Mutating a nanobody against a bacterial SelT/SelW/SelH family protein

The target is a bacterial protein of the SelT/SelW/SelH family. The modelled binding site is mostly helical, with a short stretch of loop, and mixes hydrophobic side chains with polar and charged ones.

Target sequence: MADWKMEAEIEYCVPCGYANLAAWMTSELFQAAGTAIAISLKPGVAGAFKVTVDNQVLWDKKEQGKSPDVMEAKELKAKVINMLESLTKV

The binder is a 118-residue nanobody with this starting sequence: EVQLVESGGGLVQPGGSLTLSCAASGFTVGGDAWAWYRQAPGKKRELVAGITPLDGPSYMDSVKGRFTISRDNAKNSVYLQMNSLRAEDTAVYYCAADIFQLGGKTYWGQGTLVTVSS

Predicted complex (target, then binder):
């Protein structure tokens, strides 16, 4: 069985059409951490788009005022890579 | 088979304009994220512009206001309009796509050369 080290949750507004944005974010997180990250998609309240990894909020549209763009996704990936490195150090 | 084919590169004078195109085949454009990267000789490949599944554009700082990324789903194509070109924009430009149905693998085009020179 896969032995993941991190859990991510992506909460998204369904009627906003954010399901595709959430799916794209899963692709970005998998590029960063592969099978070390378990990712859940959660339908959320109107306007929601929130990315949480191990109880750390990496993106919250309510706070940021926008959904993440491609440049911001690169930064989120870097944060996830750093988090994974911290968990796997001896 | 997924293929991305760039076109529109060439030689242009400083201050000039070019439009790069990326034609996709093997899947339908939409619901995916797209980006343009560039690589100058001896430099790392760098992310120039990106467009989200909801058509949200973003740009590296040095090209903001000069470059525009866009998507045309009917033509299965993504574009990079490059205006006010500078010598520093000289590079091979690559189209890239994150295709959700394929587990987040990034697909790349062959590259198209842009040379900005007097």
């Amino acid at each position: 069985m896969a032995d993941w080290k991190m859990e991510a949750e992506i909460e998204y507004c369904v009627p906003c059409g954010y399901a595709n944005l959430a799916a794209w974010m899963t692709s970005e997180l998998f590029q960063a951490a592969g099978t070390a990250i378990a990712i859940s998609l959660k339908p959320g309240v109107a306007g929601a788009f929130k990315v949480t990894v191990d109880n750390q909020v990496l993106w919250d549209k309510k706070e940021q005022g926008k959904s993440p763009d491609v440049m911001e996704a690169k930064e989120l990936k870097a944060k996830v890579i750093n988090m994974l490195e911290s968990l796997t150090k001896v | 088979e997924v293929q991305l084919v760039e076109s529109g590169g060439g030689l242009v004078q400083p201050g000039g304009s070019l439009t790069l195109s990326c034609a996709a085949s093997g899947f339908t454009v939409g619901g995916d994220a797209w980006a343009w990267y560039r690589q100058a000789p001896g430099k790392k490949r760098e992310l120039v512009a990106g467009i989200t599944p909801l058509d949200g554009p973003s740009y590296m700082d040095s090209v903001k206001g000069r470059f525009t990324i866009s998507r045309d789903n009917a033509k299965n194509s993504v574009y990079l309009q490059m205006n006010s070109l500078r010598a520093e924009d000289t590079a091979v430009y690559y189209c890239a796509a994150d295709i959700f149905q394929l587990g987040g693998k990034t697909y790349w085009g062959q590259g198209t050369l842009v040379t900005v020179s007097s």

All structures and outcomes here are computed rather than measured, so real binding may differ. Each step mutates the template, meaning the best design so far, and is compared with it. Mutations are always in the binder, whose antigen-binding loops are called CDR1, CDR2 and CDR3.

1. Q: Thr52 in CDR2 rests against the target's Trp24 and Asp69, and Phe100 in CDR3 against its Ala23. What do Thr52Arg and Phe100Val do together?
A: Computed binding goes down, and no reliable pose emerges. Arginine may be too long for the space beside Trp24, but this step cannot separate the two mutations.

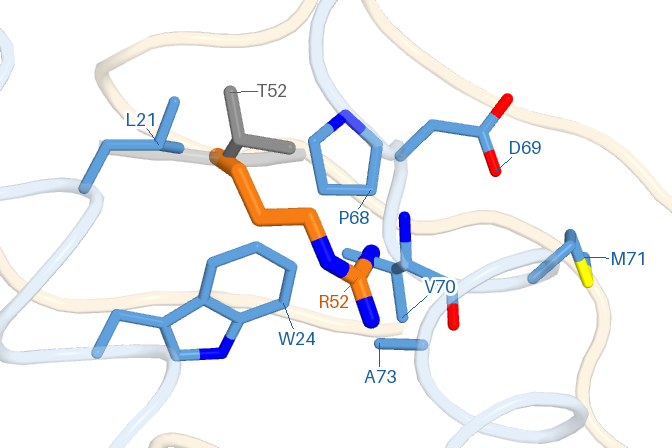
Thr52Arg laid onto the template's pose near target Trp24 and Asp69, with the old side chain gray, the new one orange and target residues blue. Here and below, any dashes link polar atoms that lie close in one sampled model; a bond that most other predictions lack is treated as absent in the text.

2. Q: What about Thr52Asn alone, replacing the same threonine beside target Trp24 and Asp69?
A: The variant ranks higher and becomes the template. Asn52 still lies against Trp24 and adds a hydrogen bond to the backbone of target Pro68. Its amide probably reaches a partner that threonine's hydroxyl could not.

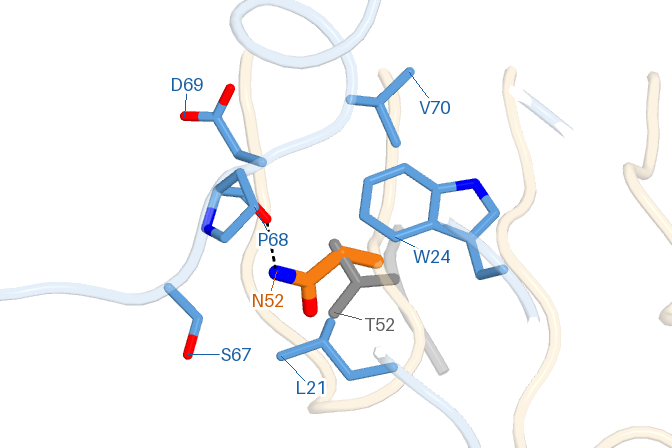
Thr52Asn beside target Trp24, Pro68 and Asp69.

3. Q: Asn52 now bonds to target Pro68, while nearby Leu54 sits against target Tyr18 and Leu21. How does Asn52Pro with Leu54Phe fare?
A: The calculation strongly disfavors the pair and cannot place the binder with confidence. Proline cannot donate the hydrogen bond and restricts the loop, while phenylalanine needs more room, so either could be responsible.

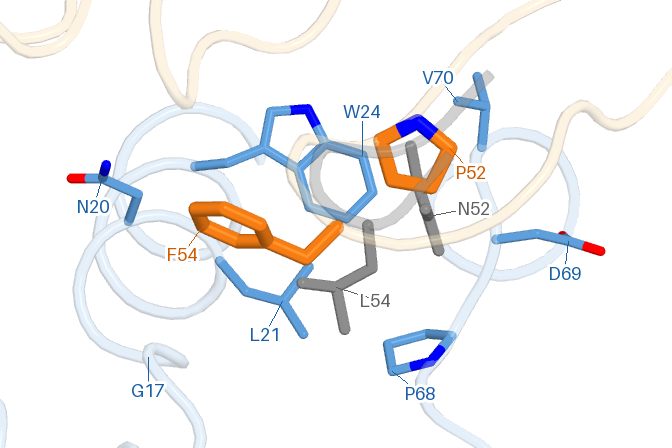
Asn52Pro and Leu54Phe near target Leu21, Trp24 and Pro68.

4. Q: Ala33 in CDR1 touches the target's Trp24. What happens with Ala33Ile?
A: This is expected to be a much weaker binder. There is no dependable pose to inspect, but a branched side chain plausibly crowds the tryptophan where a methyl group fits.

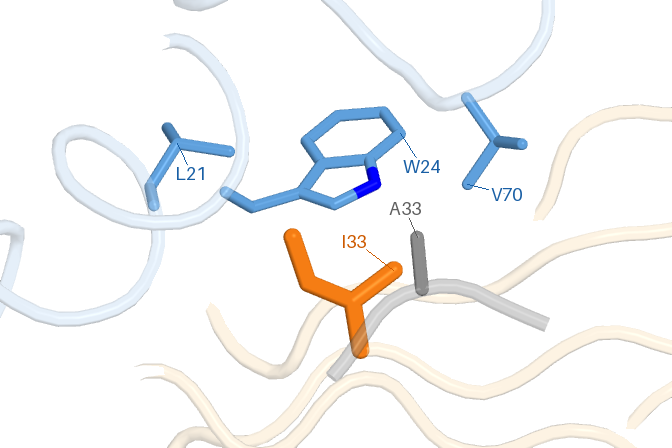
Ala33Ile with target Leu21, Trp24 and Val70.

5. Q: Gly103 in CDR3 only grazes target Phe30. Does Gly103Leu change anything?
A: The ranking is about the same, so the template keeps glycine. Leu103 settles against target Thr26, Ser27 and Phe30, and the backbone hydrogen bond of binder Gly104 moves from target Gln31 to Ser27. The contacts do not explain why the extra packing earns nothing.

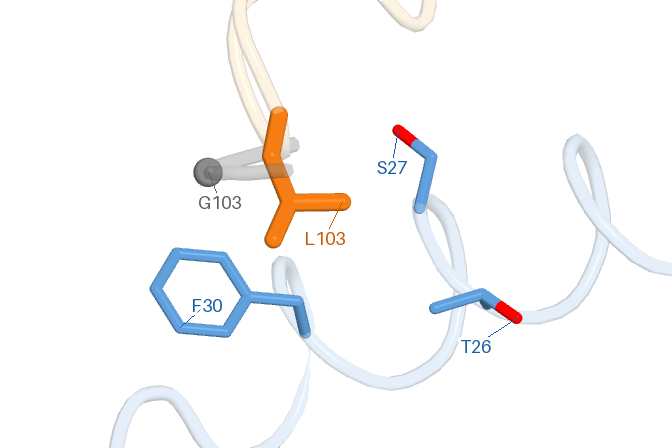
Gly103Leu beside target Thr26, Ser27 and Phe30.

6. Q: What does Asn52Met do, given that the asparagine contacts target Trp24 and the Pro68 backbone?
A: Computed binding drops sharply, leaving the pose uncertain. Methionine is longer and has no side-chain hydrogen bond donor, which suggests that this spot prefers something compact and polar.

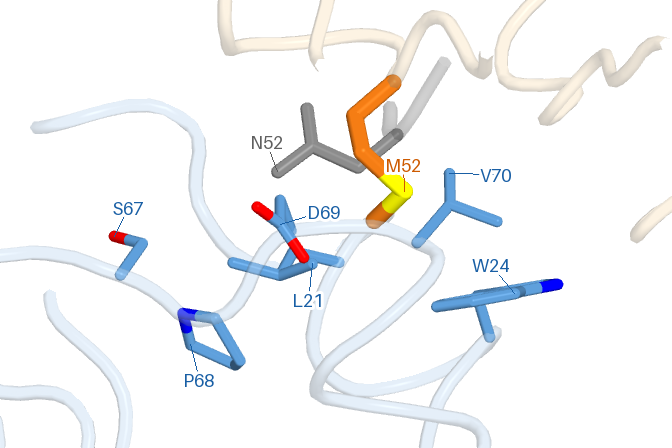
Asn52Met near target Trp24, Pro68 and Asp69.

7. Q: How does Ala33Met, which swaps the methyl on target Trp24 for a flexible chain, compare with the template?
A: It ranks far lower, with no trustworthy pose. Since branched and unbranched hydrophobic residues both fare badly, size is the likely problem.

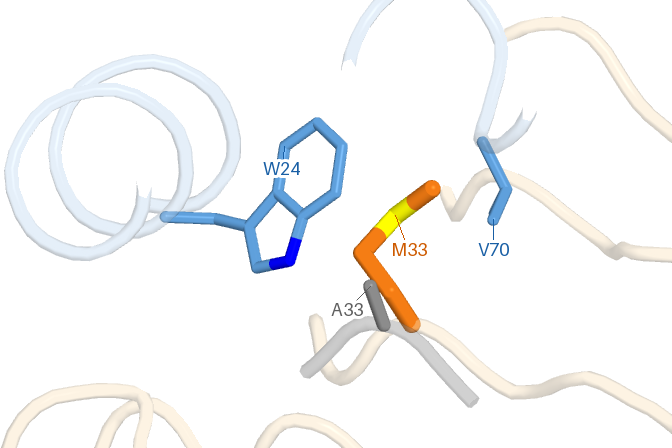
Ala33Met with target Trp24 and Val70.

8. Q: And Ala33Asp, which puts a short, charged side chain at that same contact with target Trp24?
A: It too is heavily disfavored by the calculation, and its placement is unresolved. Aspartate is still larger than alanine, and its charge may add a penalty near target Glu28.

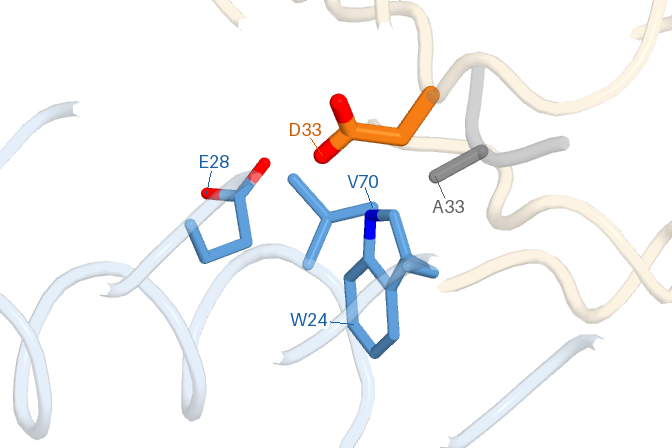
Ala33Asp near target Trp24, Glu28 and Val70.

9. Q: Asp32 in CDR1 has no consistent contact with the target. What follows from Asp32Asn?
A: Computed binding is essentially unchanged, and the template stays. Asn32 finds no steady partner either, so the charge here seems to matter little.

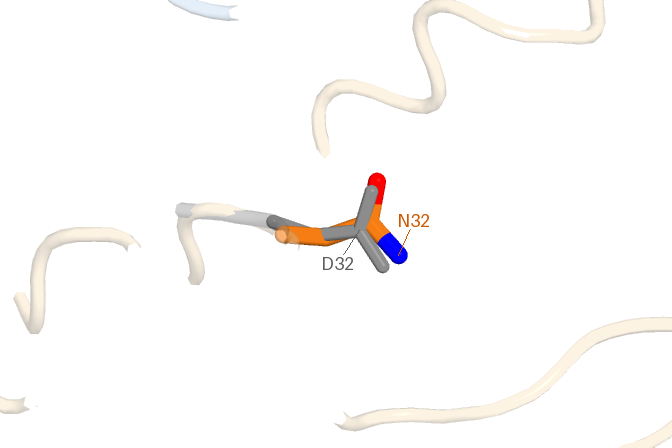
Asp32Asn, with no target residue close enough to draw.

10. Q: Gly56 in CDR2 also lacks a steady target contact. How does Gly56Thr do?
A: It is favored by the calculation and joins Asn52 in the template. Thr56 only brushes target Asp69, which hardly explains the gain. Replacing a flexible glycine may help hold the loop in shape.

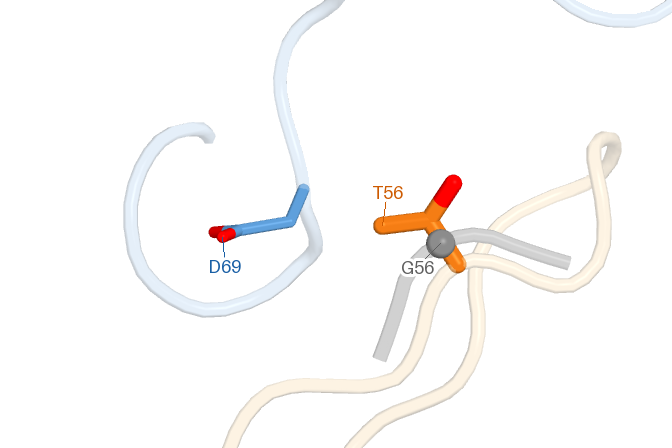
Gly56Thr beside target Asp69.

11. Q: Asn52 hydrogen bonds to target Pro68, and the backbone of Gly104 in CDR3 to target Gln31. What is the effect of Asn52Val with Gly104Lys?
A: A far weaker binder is predicted, without a clear pose. Valine lacks asparagine's amide, and lysine may strain or crowd CDR3, but their shares of the loss are unknown.

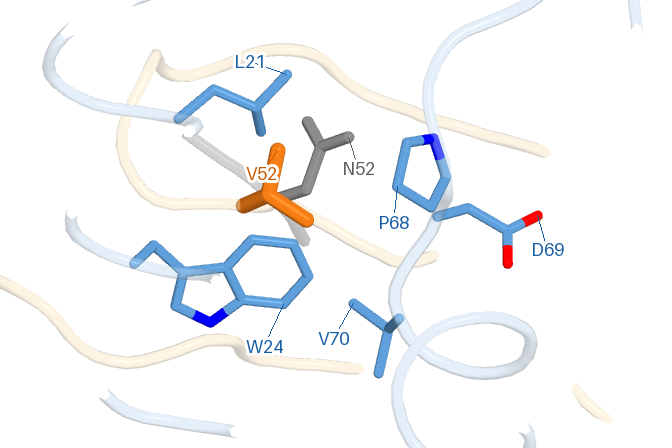
Asn52Val near target Trp24, Pro68 and Asp69.

12. Q: Phe100 leans on target Ala23. Where does Phe100Pro rank?
A: It comes out about level with the template and is not kept. Pro100 contacts target Ala23 and Trp24, while binder Asp98 gains a hydrogen bond to target Ser27. A smaller nonpolar ring can apparently stand in for the aromatic one.

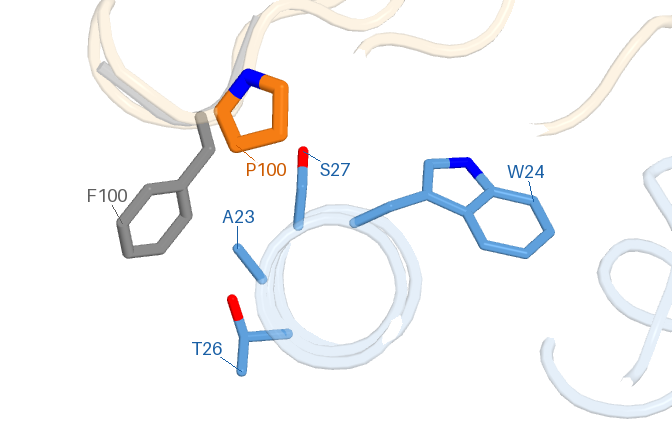
Phe100Pro with target Ala23, Trp24, Thr26 and Ser27.

13. Q: Ala35 in CDR1 just reaches target Val70, and Thr106 in CDR3 hydrogen bonds to target Gln31. What comes of Ala35Gly plus Thr106Ile?
A: The calculation shows no real preference, so the template stands. Gly35 has no steady contact, Ile106 rests against Gln31, and binder Asp98 again bonds to target Ser27. Either the threonine's hydrogen bond is dispensable or the changes offset each other.

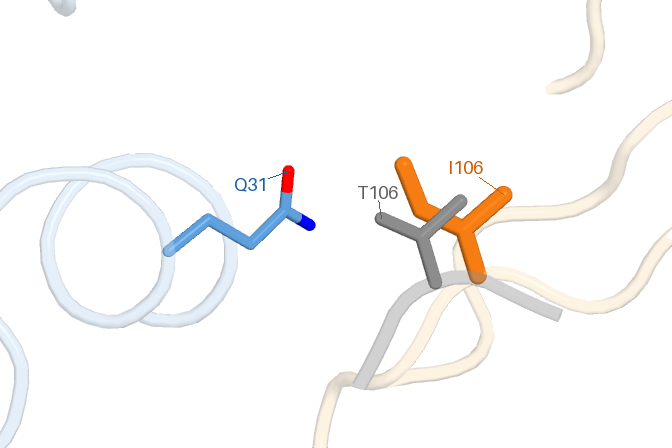
Thr106Ile beside target Gln31.

14. Q: What if Leu54Gly removes the side chain lying against target Tyr18 and Leu21?
A: The design ranks lower. Gly54 retains only a faint contact with Leu21, so lost hydrophobic packing is the likely cost.

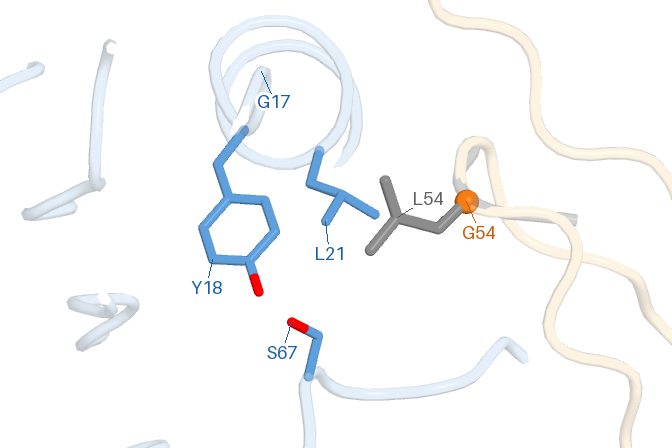
Leu54Gly near target Tyr18 and Leu21.

15. Q: Leu54 covers target Tyr18 and Leu21, while Asp98 in CDR3 bonds to target Gln31 and sits near the similarly charged Glu28. How do Leu54Phe and Asp98Gly perform together?
A: Computed binding falls steeply. Phe54 keeps Tyr18 but not Leu21, binder Pro53 also loses Leu21, and Gly98 scarcely reaches Gln31. The ring may displace CDR2, and glycine may loosen CDR3, though neither effect is isolated.

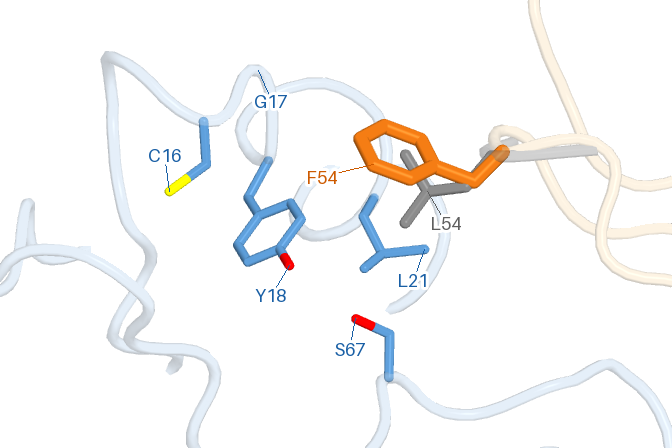
Leu54Phe with target Gly17, Tyr18 and Leu21.

16. Q: Gly31 in CDR1 lightly touches target Asn20, and Asp98 still bonds to target Gln31 close to Glu28. What do Gly31Ile and Asp98Met bring?
A: The result is expected to be a stronger binder, and both mutations enter the template. Met98 lies against target Ser27 and Glu28, Ile31 has no steady contact, and binder Gly104 loses its bond to Gln31. Trading charge repulsion for packing is a plausible reason, although an indirect contribution from Ile31 cannot be excluded.

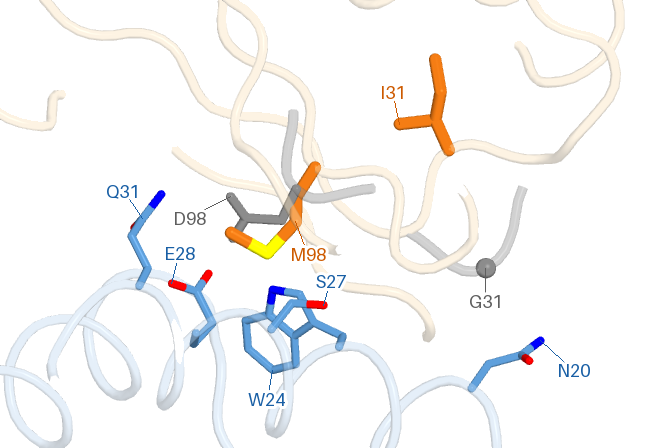
Asp98Met and Gly31Ile with target Asn20, Ser27, Glu28 and Gln31.

17. Q: Leu54Asp puts a carboxylate in place of the leucine on target Tyr18 and Leu21. How does the calculation respond?
A: It strongly disfavors the change and yields no convincing pose. Aspartate resembles leucine in outline, but burying its charge against a hydrophobic patch is probably costly.

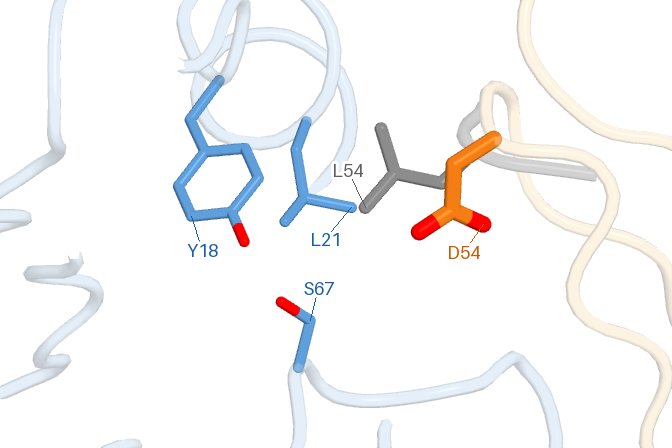
Leu54Asp laid onto the template's pose near target Tyr18, Leu21 and Ser67.

18. Q: In this template, Phe100 contacts target Ala23 and Thr26. What does Phe100Val do alone?
A: Computed binding holds about steady, and phenylalanine stays. Val100 meets target Ala23 and Trp24. Elsewhere, binder Ile31 picks up target Asn20 and binder Gly104 regains its bond to target Gln31, while binder Pro53 loses target Asn20 and Leu21. This tolerance points to Thr52Arg as the likelier cause of the loss in step 1, though the template has changed since.

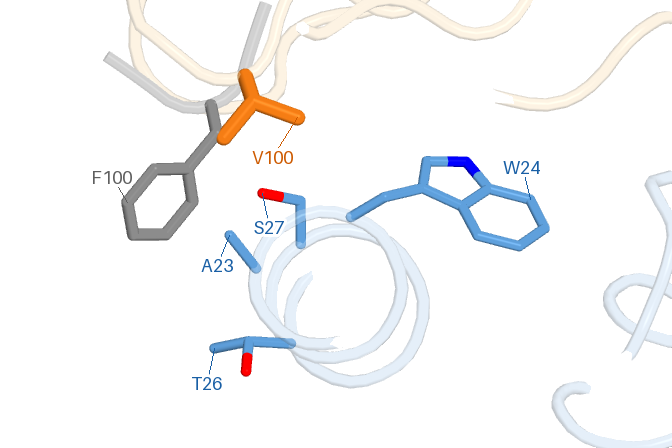
Phe100Val with target Ala23, Trp24, Thr26 and Ser27.

The best design is the one from step 16, carrying Gly31Ile, Thr52Asn, Gly56Thr and Asp98Met. It ranks far higher than the start, and its interface is predicted with moderate confidence.

Final sequence: EVQLVESGGGLVQPGGSLTLSCAASGFTVGIDAWAWYRQAPGKKRELVAGINPLDTPSYMDSVKGRFTISRDNAKNSVYLQMNSLRAEDTAVYYCAAMIFQLGGKTYWGQGTLVTVSS

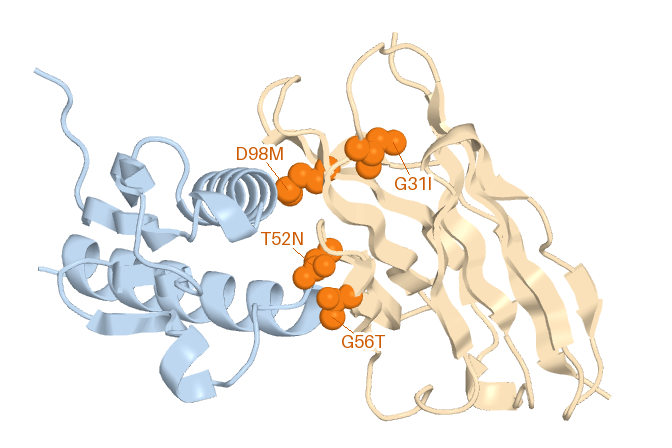
The final complex, with the target pale blue, the binder pale orange and the side chains that differ from the start as orange spheres.

What does this target want from a binder? The predictions favor a close fit around its Trp24, supplied by the binder's Ala33, Asn52 and Pro53. Position 33 does best small, and position 52 with a compact amide that can bond to the backbone of target Pro68. At binder position 54, leucine suits the hydrophobic patch of target Tyr18 and Leu21.

In CDR3, the favored design puts an uncharged methionine at 98 against target Ser27 and Glu28, a choice tested only alongside Ile31. Threonine is preferred to glycine at binder position 56 despite making little contact. Two binder residues that were never varied extend the interface: framework Leu47 lies against target Val70, Met71 and Lys74, and Ser58 bonds to the backbone of Met71.

Binder position 100 is more forgiving, accepting phenylalanine, proline or valine against target Ala23, and the mutations tried at 32, at 103, and at 35 with 106 make little difference. The predictions argue against enlarging Ala33, putting a long or nonpolar side chain at 52, and removing the side chain at 54 or making it acidic. More tentatively, they favor keeping negative charge away from the target's Glu28.